Designing a nanobody against a HicB-like antitoxin domain

A tyrosine on one of the target's helices stands out at this site, surrounded by the nanobody's framework side chains. The target is a bacterial protein containing a HicB-like antitoxin domain. All structures and effects on binding described here come from computation, not experiment.

Target sequence: MKPTFTALIEREDDMYVSLCPELDIASQGYTIEEARTNLKEAIELFFEYASDEEIKQRLKSEIYITPIEVEIGETENSIS

Starting nanobody: EVQLVESGGGLVQPGGSLRLSCAASGVTNSGGIMGWFRQAPGKGREFVATHLAIRRSGRTNYADSVKGRFTISRDNAGNSVYLQMNSLRAEDTAVYYCLFFDNKRRGEDPAVRYWGQGTQVTVSS

Structure prediction before any mutation:
């Protein structure tokens, strides 16, 4: 079976940090693809050693990613 | 060439505490994953806790069965990892293994796992 998980990747200094929010597992690399591949390997390690109950619990995650529009720096609009 | 040396195991009563230590030598990738896994008699090795060190930040992960009782930490150099075990229970009895998971950073070879020899933790009344 080949479940699909989310990789959130962000720049941190001279590296990239990758996070799988469904599993709360992270990794890193010097490129985006390295961070992604290293995360995949960390996820596979987790599933190799996790109990069946731990796997079930972690596979229940639901992740929704959406933009949020905000106002910044405009201060006097509360009166008009 | 990577070697892991574990210490801190022993016999303790239920409700007691132990602190495990693991020192890695020969490591060239301080940003890898270190952690603790355990194997109870007659069972497979299972995940306990992991730590990923990323410069000024780190991420920890715990098995649900140890959350709130165990704390993983790592020294500033990233070569030693510790497991503080509080409120120990009989079901925590196991051989505890240190792991260094050397994720490749340049995307060529598969990651390599380095295991320690294990340290026995026995929780008995």
């Amino acid at each position: 079976m080949k479940p699909t998980f989310t990789a959130l990747i962000e720049r941190e200094d001279d590296m990239y940090v990758s996070l799988c929010p469904e599993l709360d597992i992270a990794s890193q690399g010097y490129t985006i693809e390295e961070a992604r591949t290293n995360l995949k390997e960390a996820i596979e390690l987790f599933f190799e050693y996790a109990s069946d109950e731990e796997i079930k619990q972690r596979l229940k995650s639901e992740i929704y990613i959406t933009p949020i529009e905000v106002e910044i720096g405009e201060t006097e609009n509360s009166i008009s | 060439e990577v070697q892991l040396v574990e210490s801190g195991g022993g016999l303790v009563q239920p409700g007691g505490s132990l602190r495990l230590s693991c020192a890695a030598s020969g490591v060239t990738n301080s940003g890898g994953i270190m952690g603790w896994f355990r194997q109870a008699p007659g069972k497979g090795r299972e995940f306990v806790a992991t730590h990923l060190a990323i410069r000024r930040s780190g991420r920890t992960n715990y098995a649900d069965s140890v959350k709130g009782r165990f704390t993983i930490s790592r020294d500033n150099a990233g070569n030693s990892v510790y497991l503080q075990m509080n409120s120990l229970r009989a079901e925590d009895t196991a051989v505890y293994y240190c792991l260094f998971f050397d994720n490749k950073r340049r995307g060529e070879d598969p990651a390599v796992r380095y295991w320690g020899q294990g340290t026995q933790v026995t929780v008995s009344s």

Numbering runs sequentially along each chain and follows no antibody scheme. The tyrosine is target Tyr49, met by binder Phe37, Arg45, Phe47, Arg113 and Trp115. The binder's CDR3 loop lies along the target helix bearing Glu34, Asn38, Glu41 and Leu45, while CDR1 and CDR2 face the target's strands, with CDR2 reaching an acidic loop. Each round makes substitutions in the parent, the best nanobody so far, and these carry forward only if the variant replaces it.

Binder Asn103, in CDR3, rests against target Asn38, so what does Asn103Gln do? It is predicted to boost binding greatly, and the variant becomes the parent. Gln103 keeps that contact and adds hydrogen bonds to target Ser27 and the backbone of Asn38. The extra methylene probably lets the amide bridge strand and helix.

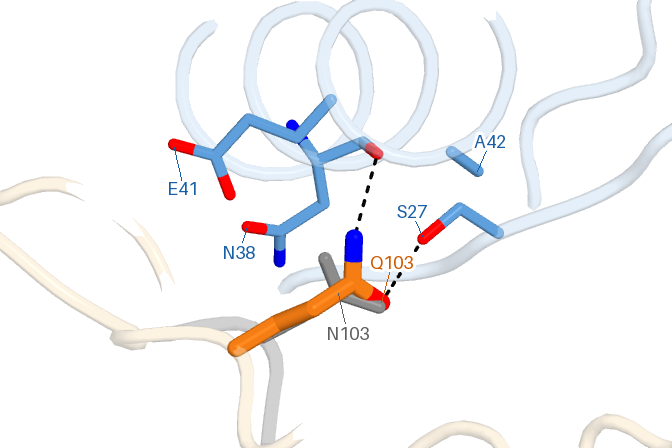
Asn103Gln, with the old side chain in gray, the new one in orange, and target Ser27, Asn38, Glu41 and Ala42 in blue. Only one of the repeated predictions is pictured each time, with dashes for its possible hydrogen bonds; the text counts only contacts that most of the models share.

With binder Gln103 now bonded to target Ser27 and Asn38, how does Gln103Phe fare? Predicted binding is far weaker. The variant has no reliable placement on the target, but a phenyl ring cannot make the amide's hydrogen bonds and may be too bulky here.

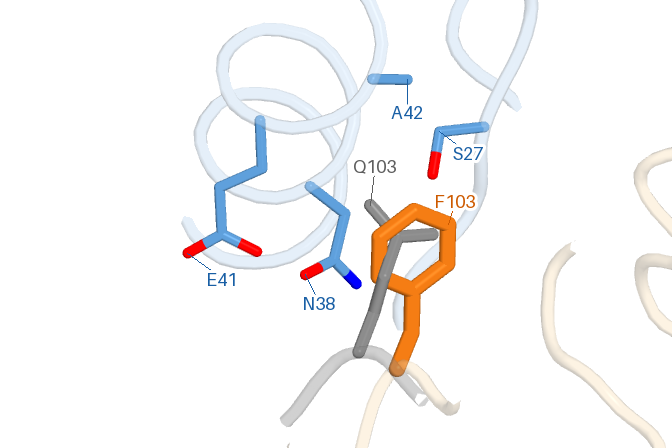
Gln103Phe overlaid on the parent's pose, near target Ser27 and Asn38.

What follows from Ile54Trp + Leu99Ile + Asp109Thr, where Ile54 in CDR2 contacts target Val17, and in CDR3 Leu99 meets target Leu45 and Asp109 grazes target Glu41? The combination is computed to be highly unfavorable. No dependable complex emerges. Tryptophan may crowd the strand, though any of the three could be responsible.

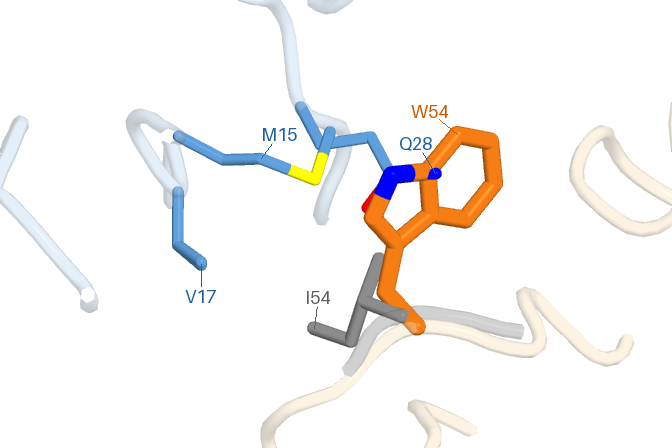
Ile54Trp overlaid on the parent's pose, near target Met15, Val17 and Gln28.

In CDR3, Arg105 lies against target Tyr30 and Pro110 brushes target Glu41. How does Arg105Trp + Pro110His compare with the parent? It underperforms by a wide margin in silico. Its contacts are uncertain; losing proline might loosen the loop, or the large indole might not fit.

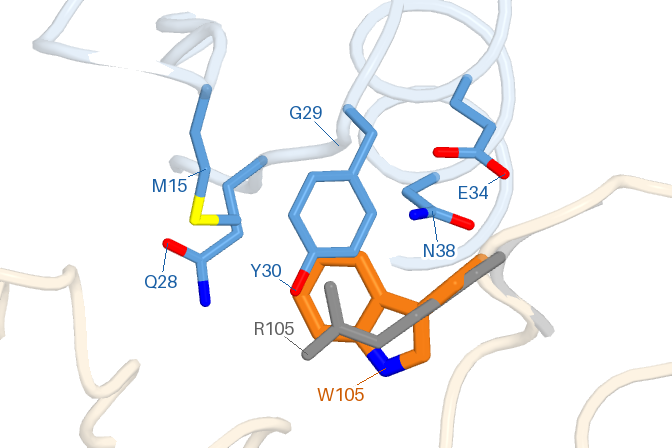
Arg105Trp beside target Met15, Tyr30, Glu34 and Asn38.

Binder Leu52, in CDR2, covers target Ala26 and Ser27, while binder Ile54 and Leu99 meet target Val17 and Leu45 respectively. What comes of Leu52Ile + Ile54Thr + Leu99Arg? This is a much poorer predicted binder, with no trustworthy pose. A charge against the nonpolar target Leu45 is a plausible cause, but the round does not isolate it.

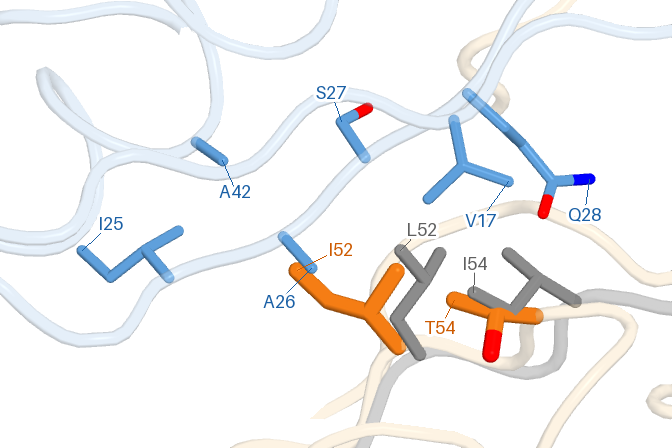
Leu52Ile and Ile54Thr with target Val17, Ala26, Ser27 and Gln28.

Binder Ala53 in CDR2 makes a backbone hydrogen bond to target Gln28, Phe101 in CDR3 sits on target Glu41 and Leu45, and binder Gln103 links target Ser27 and Asn38. What about Ala53Pro + Phe101Leu + Gln103Glu? Together they are predicted to diminish binding sharply, and the interface cannot be modelled with confidence. Proline's constrained backbone, the lost ring and the added charge could each contribute.

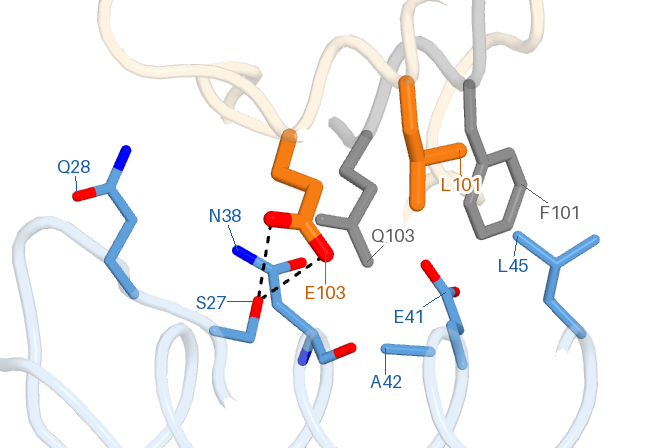
Phe101Leu and Gln103Glu with target Ser27, Asn38, Glu41 and Leu45.

Ser57 in CDR2 has no lasting target contact, and Arg106 in CDR3 only skims target Glu34. How does Ser57Leu + Arg106Tyr turn out? Predicted binding is weaker. Leu57 finds no steady partner, while Tyr106 gains a backbone hydrogen bond to target Glu34, so the contacts do not explain the decline.

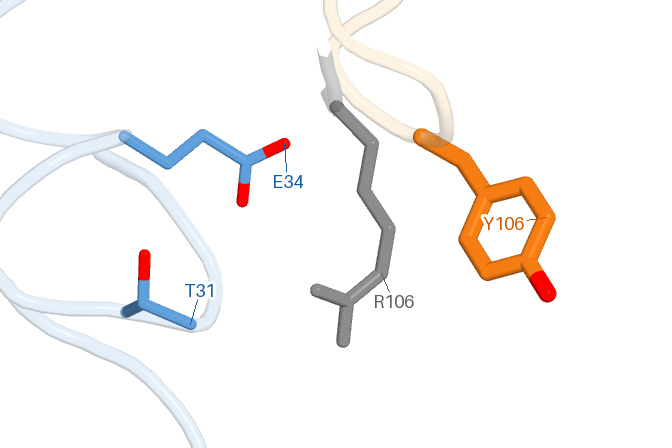
Arg106Tyr near target Thr31 and Glu34.

What does Asp109Tyr do, given that binder Asp109 makes only glancing contact with target Glu41? It is computed to be very unfavorable. No clear pose is found, and so faint a contact hardly accounts for the loss. Perhaps aspartate supports the shape of CDR3.

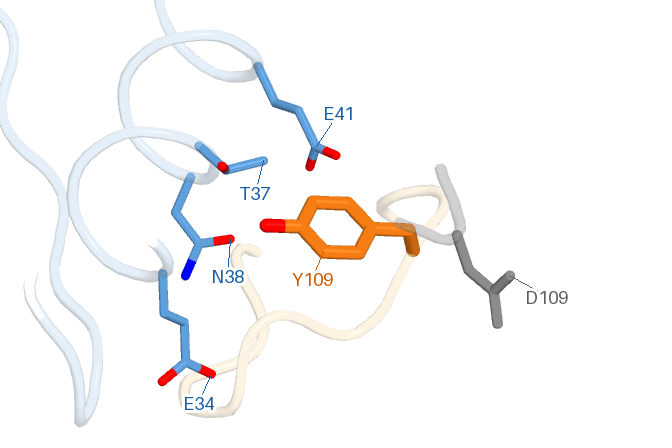
Asp109Tyr facing target Glu34, Thr37, Asn38 and Glu41.

Ile33 in CDR1 just reaches target Ala42. What happens with its isomer, in Ile33Leu? The variant underperforms in silico. Leu33 lightly touches target Leu45 instead, and moving the side chain's branch point may disturb local packing.

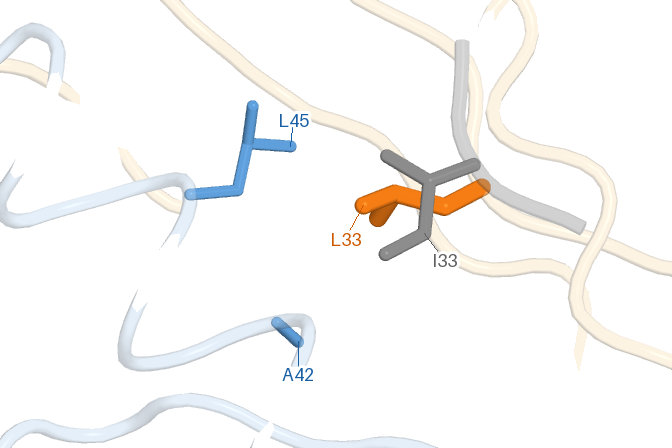
Ile33Leu with target Ala42 and Leu45.

How does Gln103Glu fare alone, replacing the amide that bonds to target Ser27 and the Asn38 backbone? It is predicted to diminish binding. Glu103 still bonds to target Ser27 and leans on Asn38, and binder Arg59 gains contact with target Leu19, but the bond to the Asn38 backbone disappears. The likely reason is that a carboxylate cannot donate a hydrogen bond to a carbonyl.

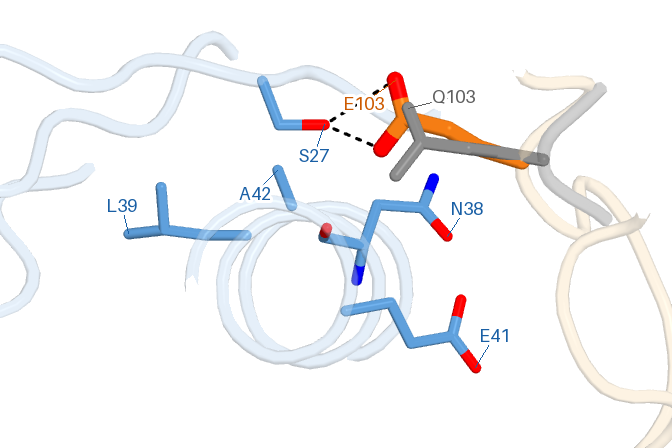
Gln103Glu among target Ser27, Asn38, Leu39 and Glu41.

Binder Arg105 rests on target Tyr30, so what does reversing its charge with Arg105Asp bring? Predicted binding is essentially unchanged, and the parent keeps arginine. Asp105 touches the same ring, suggesting that this contact depends little on charge.

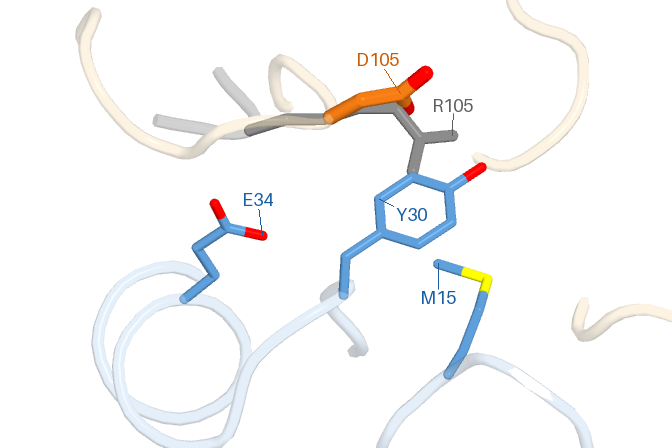
Arg105Asp beside target Met15, Tyr30 and Glu34.

In CDR2, Arg55 touches target Asp13 and forms a salt bridge with Asp14, while binder Arg59 lies on target Ala26; Ala111 in CDR3 grazes target Glu41. What is the effect of Arg55Lys + Arg59Gly + Ala111Val? The result is a far poorer predicted binder. Its placement is unresolved, but lysine may pair less well with the acidic loop, and glycine leaves no side chain to cover the strand.

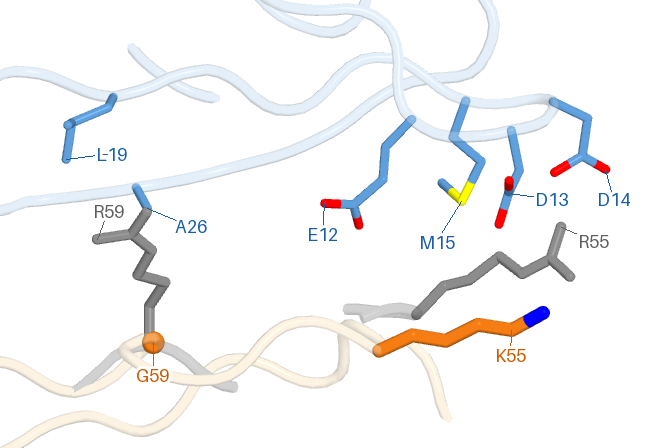
Arg55Lys and Arg59Gly overlaid on the parent's pose, near target Asp13, Asp14, Leu19 and Ala26.

What if the binder arginine lying on target Ala26 is changed alone, by Arg59Val? Predicted binding is much weaker. Val59 only brushes target Asp24 and Ala26, although binder Gln103 gains a backbone hydrogen bond to target Asn38. Valine is probably too short to cover this strand.

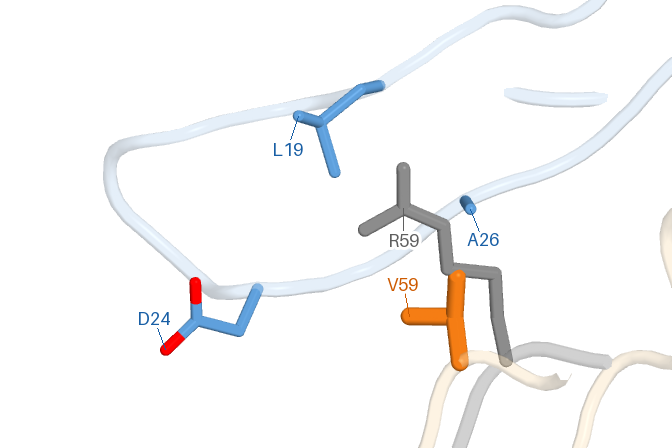
Arg59Val with target Leu19, Asp24 and Ala26.

Binder Phe101 presses on target Glu41 and Leu45, and binder Arg106 skims target Glu34. Where does Phe101Trp + Arg106Ser lead? The pair is computed to be strongly unfavorable. Trp101 also reaches target Ala42, Ser106 has no stable contact, and binder Gln103 and Arg105 gain polar links to the helix. However, binder Leu99 loses target Leu45, and binder Arg113 loses its hydrogen bond to target Tyr49, possibly because the larger ring displaces its neighbors.

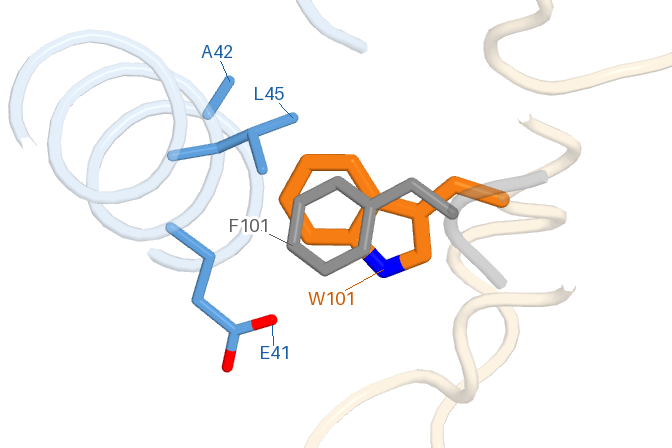
Phe101Trp against target Glu41, Ala42 and Leu45.

Binder Leu52, Ala53 and Ile54 together engage target Ala26, Ser27, Gln28 and Val17. How does Leu52Gln + Ala53His + Ile54Ser do? It underperforms severely in silico. No convincing complex is obtained; losing nonpolar cover over the strands is one possible explanation.

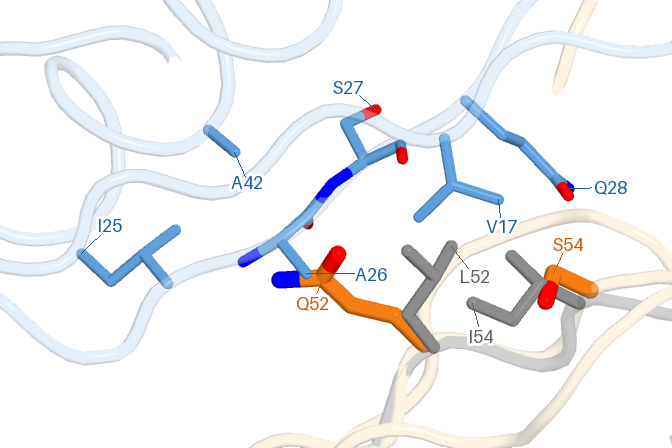
Leu52Gln and Ile54Ser overlaid on the parent's pose, near target Val17, Ala26 and Ser27.

What results from Arg55Asn + Arg106Tyr + Ala111Lys, when binder Arg55 engages target Asp13 and Asp14 and the other two lightly touch target Glu34 and Glu41? The set is predicted to diminish binding greatly. The new contacts cannot be assigned. Asparagine cannot keep the salt bridge, which may matter, but its effect is not separated from the others.

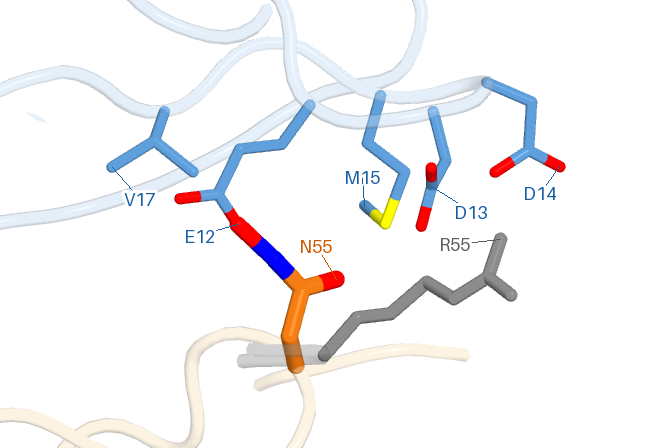
Arg55Asn near target Glu12, Asp13 and Asp14.

Binder Ser57 lacks a steady partner, binder Phe101 covers target Glu41 and Leu45, and binder Arg106 grazes target Glu34. What does Ser57Asn + Phe101Tyr + Arg106Phe yield? It gives a poorer predicted binder. Asn57 stays unengaged, Tyr101 keeps the ring's contacts, and Phe106 adds a backbone hydrogen bond to target Glu34, leaving the loss unexplained.

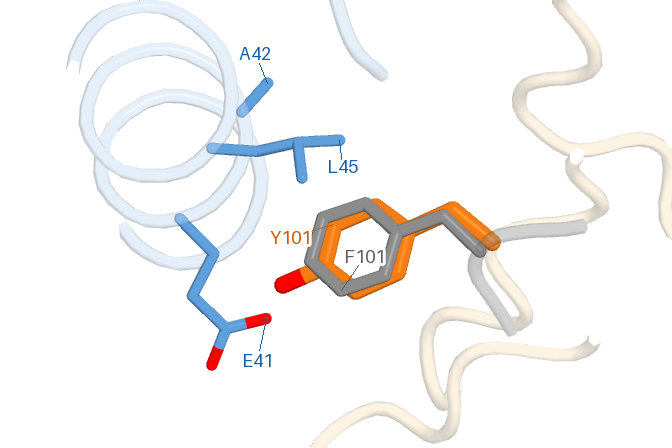
Phe101Tyr against target Glu41, Ala42 and Leu45.

In the current parent, Gly31 in CDR1 holds no steady contact and Ile54 sits on target Val17. How does Gly31Ser + Ile54Thr compare? Predicted binding is far stronger, and both substitutions join Gln103 in a new parent. Ser31 makes a backbone hydrogen bond to target Gln28, and Thr54 stays on target Val17 while hydrogen bonding to Glu12. Binder Gln103 also gains a backbone bond to target Asn38, and binder Arg105 a salt bridge with target Glu41. Threonine's methyl and hydroxyl seem suited to this mixed surface, and serine may steady CDR1, but their shares are unknown.

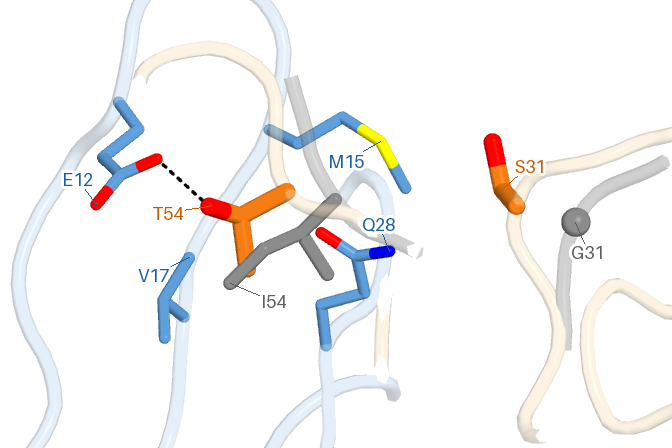
Gly31Ser and Ile54Thr with target Glu12, Met15, Val17 and Gln28.

Binder Ser31 and Ala53 both make backbone hydrogen bonds to target Gln28, while binder Arg106 now has no lasting contact. What does Ser31Asn + Ala53Gln + Arg106Asp do? It outperforms the parent in silico and replaces it. The backbone bonds persist, Asp106 has no steady partner, and Asn31 adds contact with target Met15 and a hydrogen bond to Tyr30. Asparagine's longer reach may help, though no variant tests it alone.

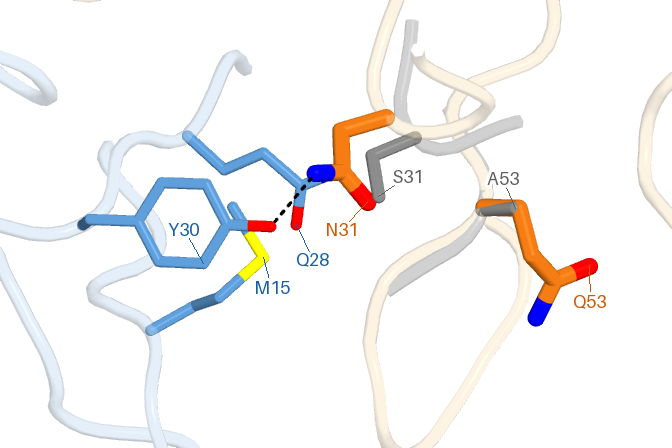
Ser31Asn and Ala53Gln with target Met15, Gln28 and Tyr30.

The best design overall carries Gly31Asn + Ala53Gln + Ile54Thr + Asn103Gln + Arg106Asp. It is a far better predicted binder than the starting nanobody, and its interface is modelled with confidence.

Final nanobody: EVQLVESGGGLVQPGGSLRLSCAASGVTNSNGIMGWFRQAPGKGREFVATHLQTRRSGRTNYADSVKGRFTISRDNAGNSVYLQMNSLRAEDTAVYYCLFFDQKRDGEDPAVRYWGQGTQVTVSS

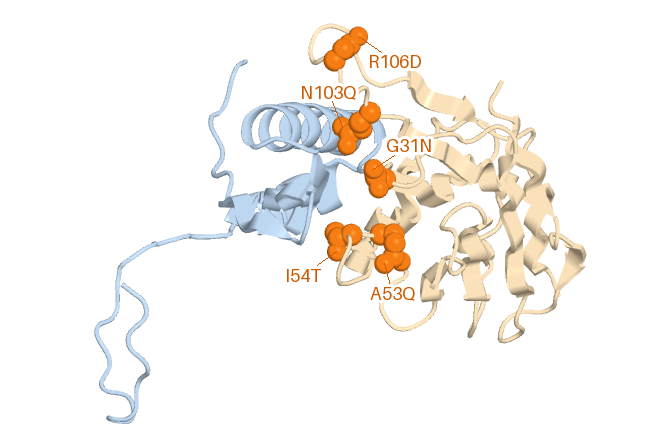
The whole final complex, with the target in pale blue, the binder in pale orange and the side chains that differ from the start as orange spheres.

For this target, the predictions favor nonpolar packing combined with well-placed hydrogen bonds. Binder Phe37, Arg45, Phe47 and Trp115 enclose target Tyr49, while binder Arg113 bonds to it and pairs with target Glu48. None of these was varied, so their importance is inferred from structure alone. Target Leu45 is covered by binder Leu99 and Phe101, and every variant altering them has weaker predicted binding, though always alongside other substitutions.

The clearest preference is glutamine at binder position 103, apparently long enough to link target Ser27 and Asn38 and able to donate a hydrogen bond. Asparagine, glutamate and phenylalanine are all computed to be poorer there. Over the strands and acidic loop, the favored binder has nonpolar Leu52, small polar Thr54 by target Glu12 and Val17, an amide at position 31 by target Tyr30, and positive Arg55 and Arg56 opposite target Asp14 and Asp13. These choices rest on combined substitutions and modelled contacts.

Binder position 105 tolerates either charge. The predictions argue against shortening binder Arg59, even though it is not among the final design's main contacts, and against adding bulky aromatics to CDR3. They also discourage treating lightly engaged residues, such as binder Ile33 and Asp109, as free to change.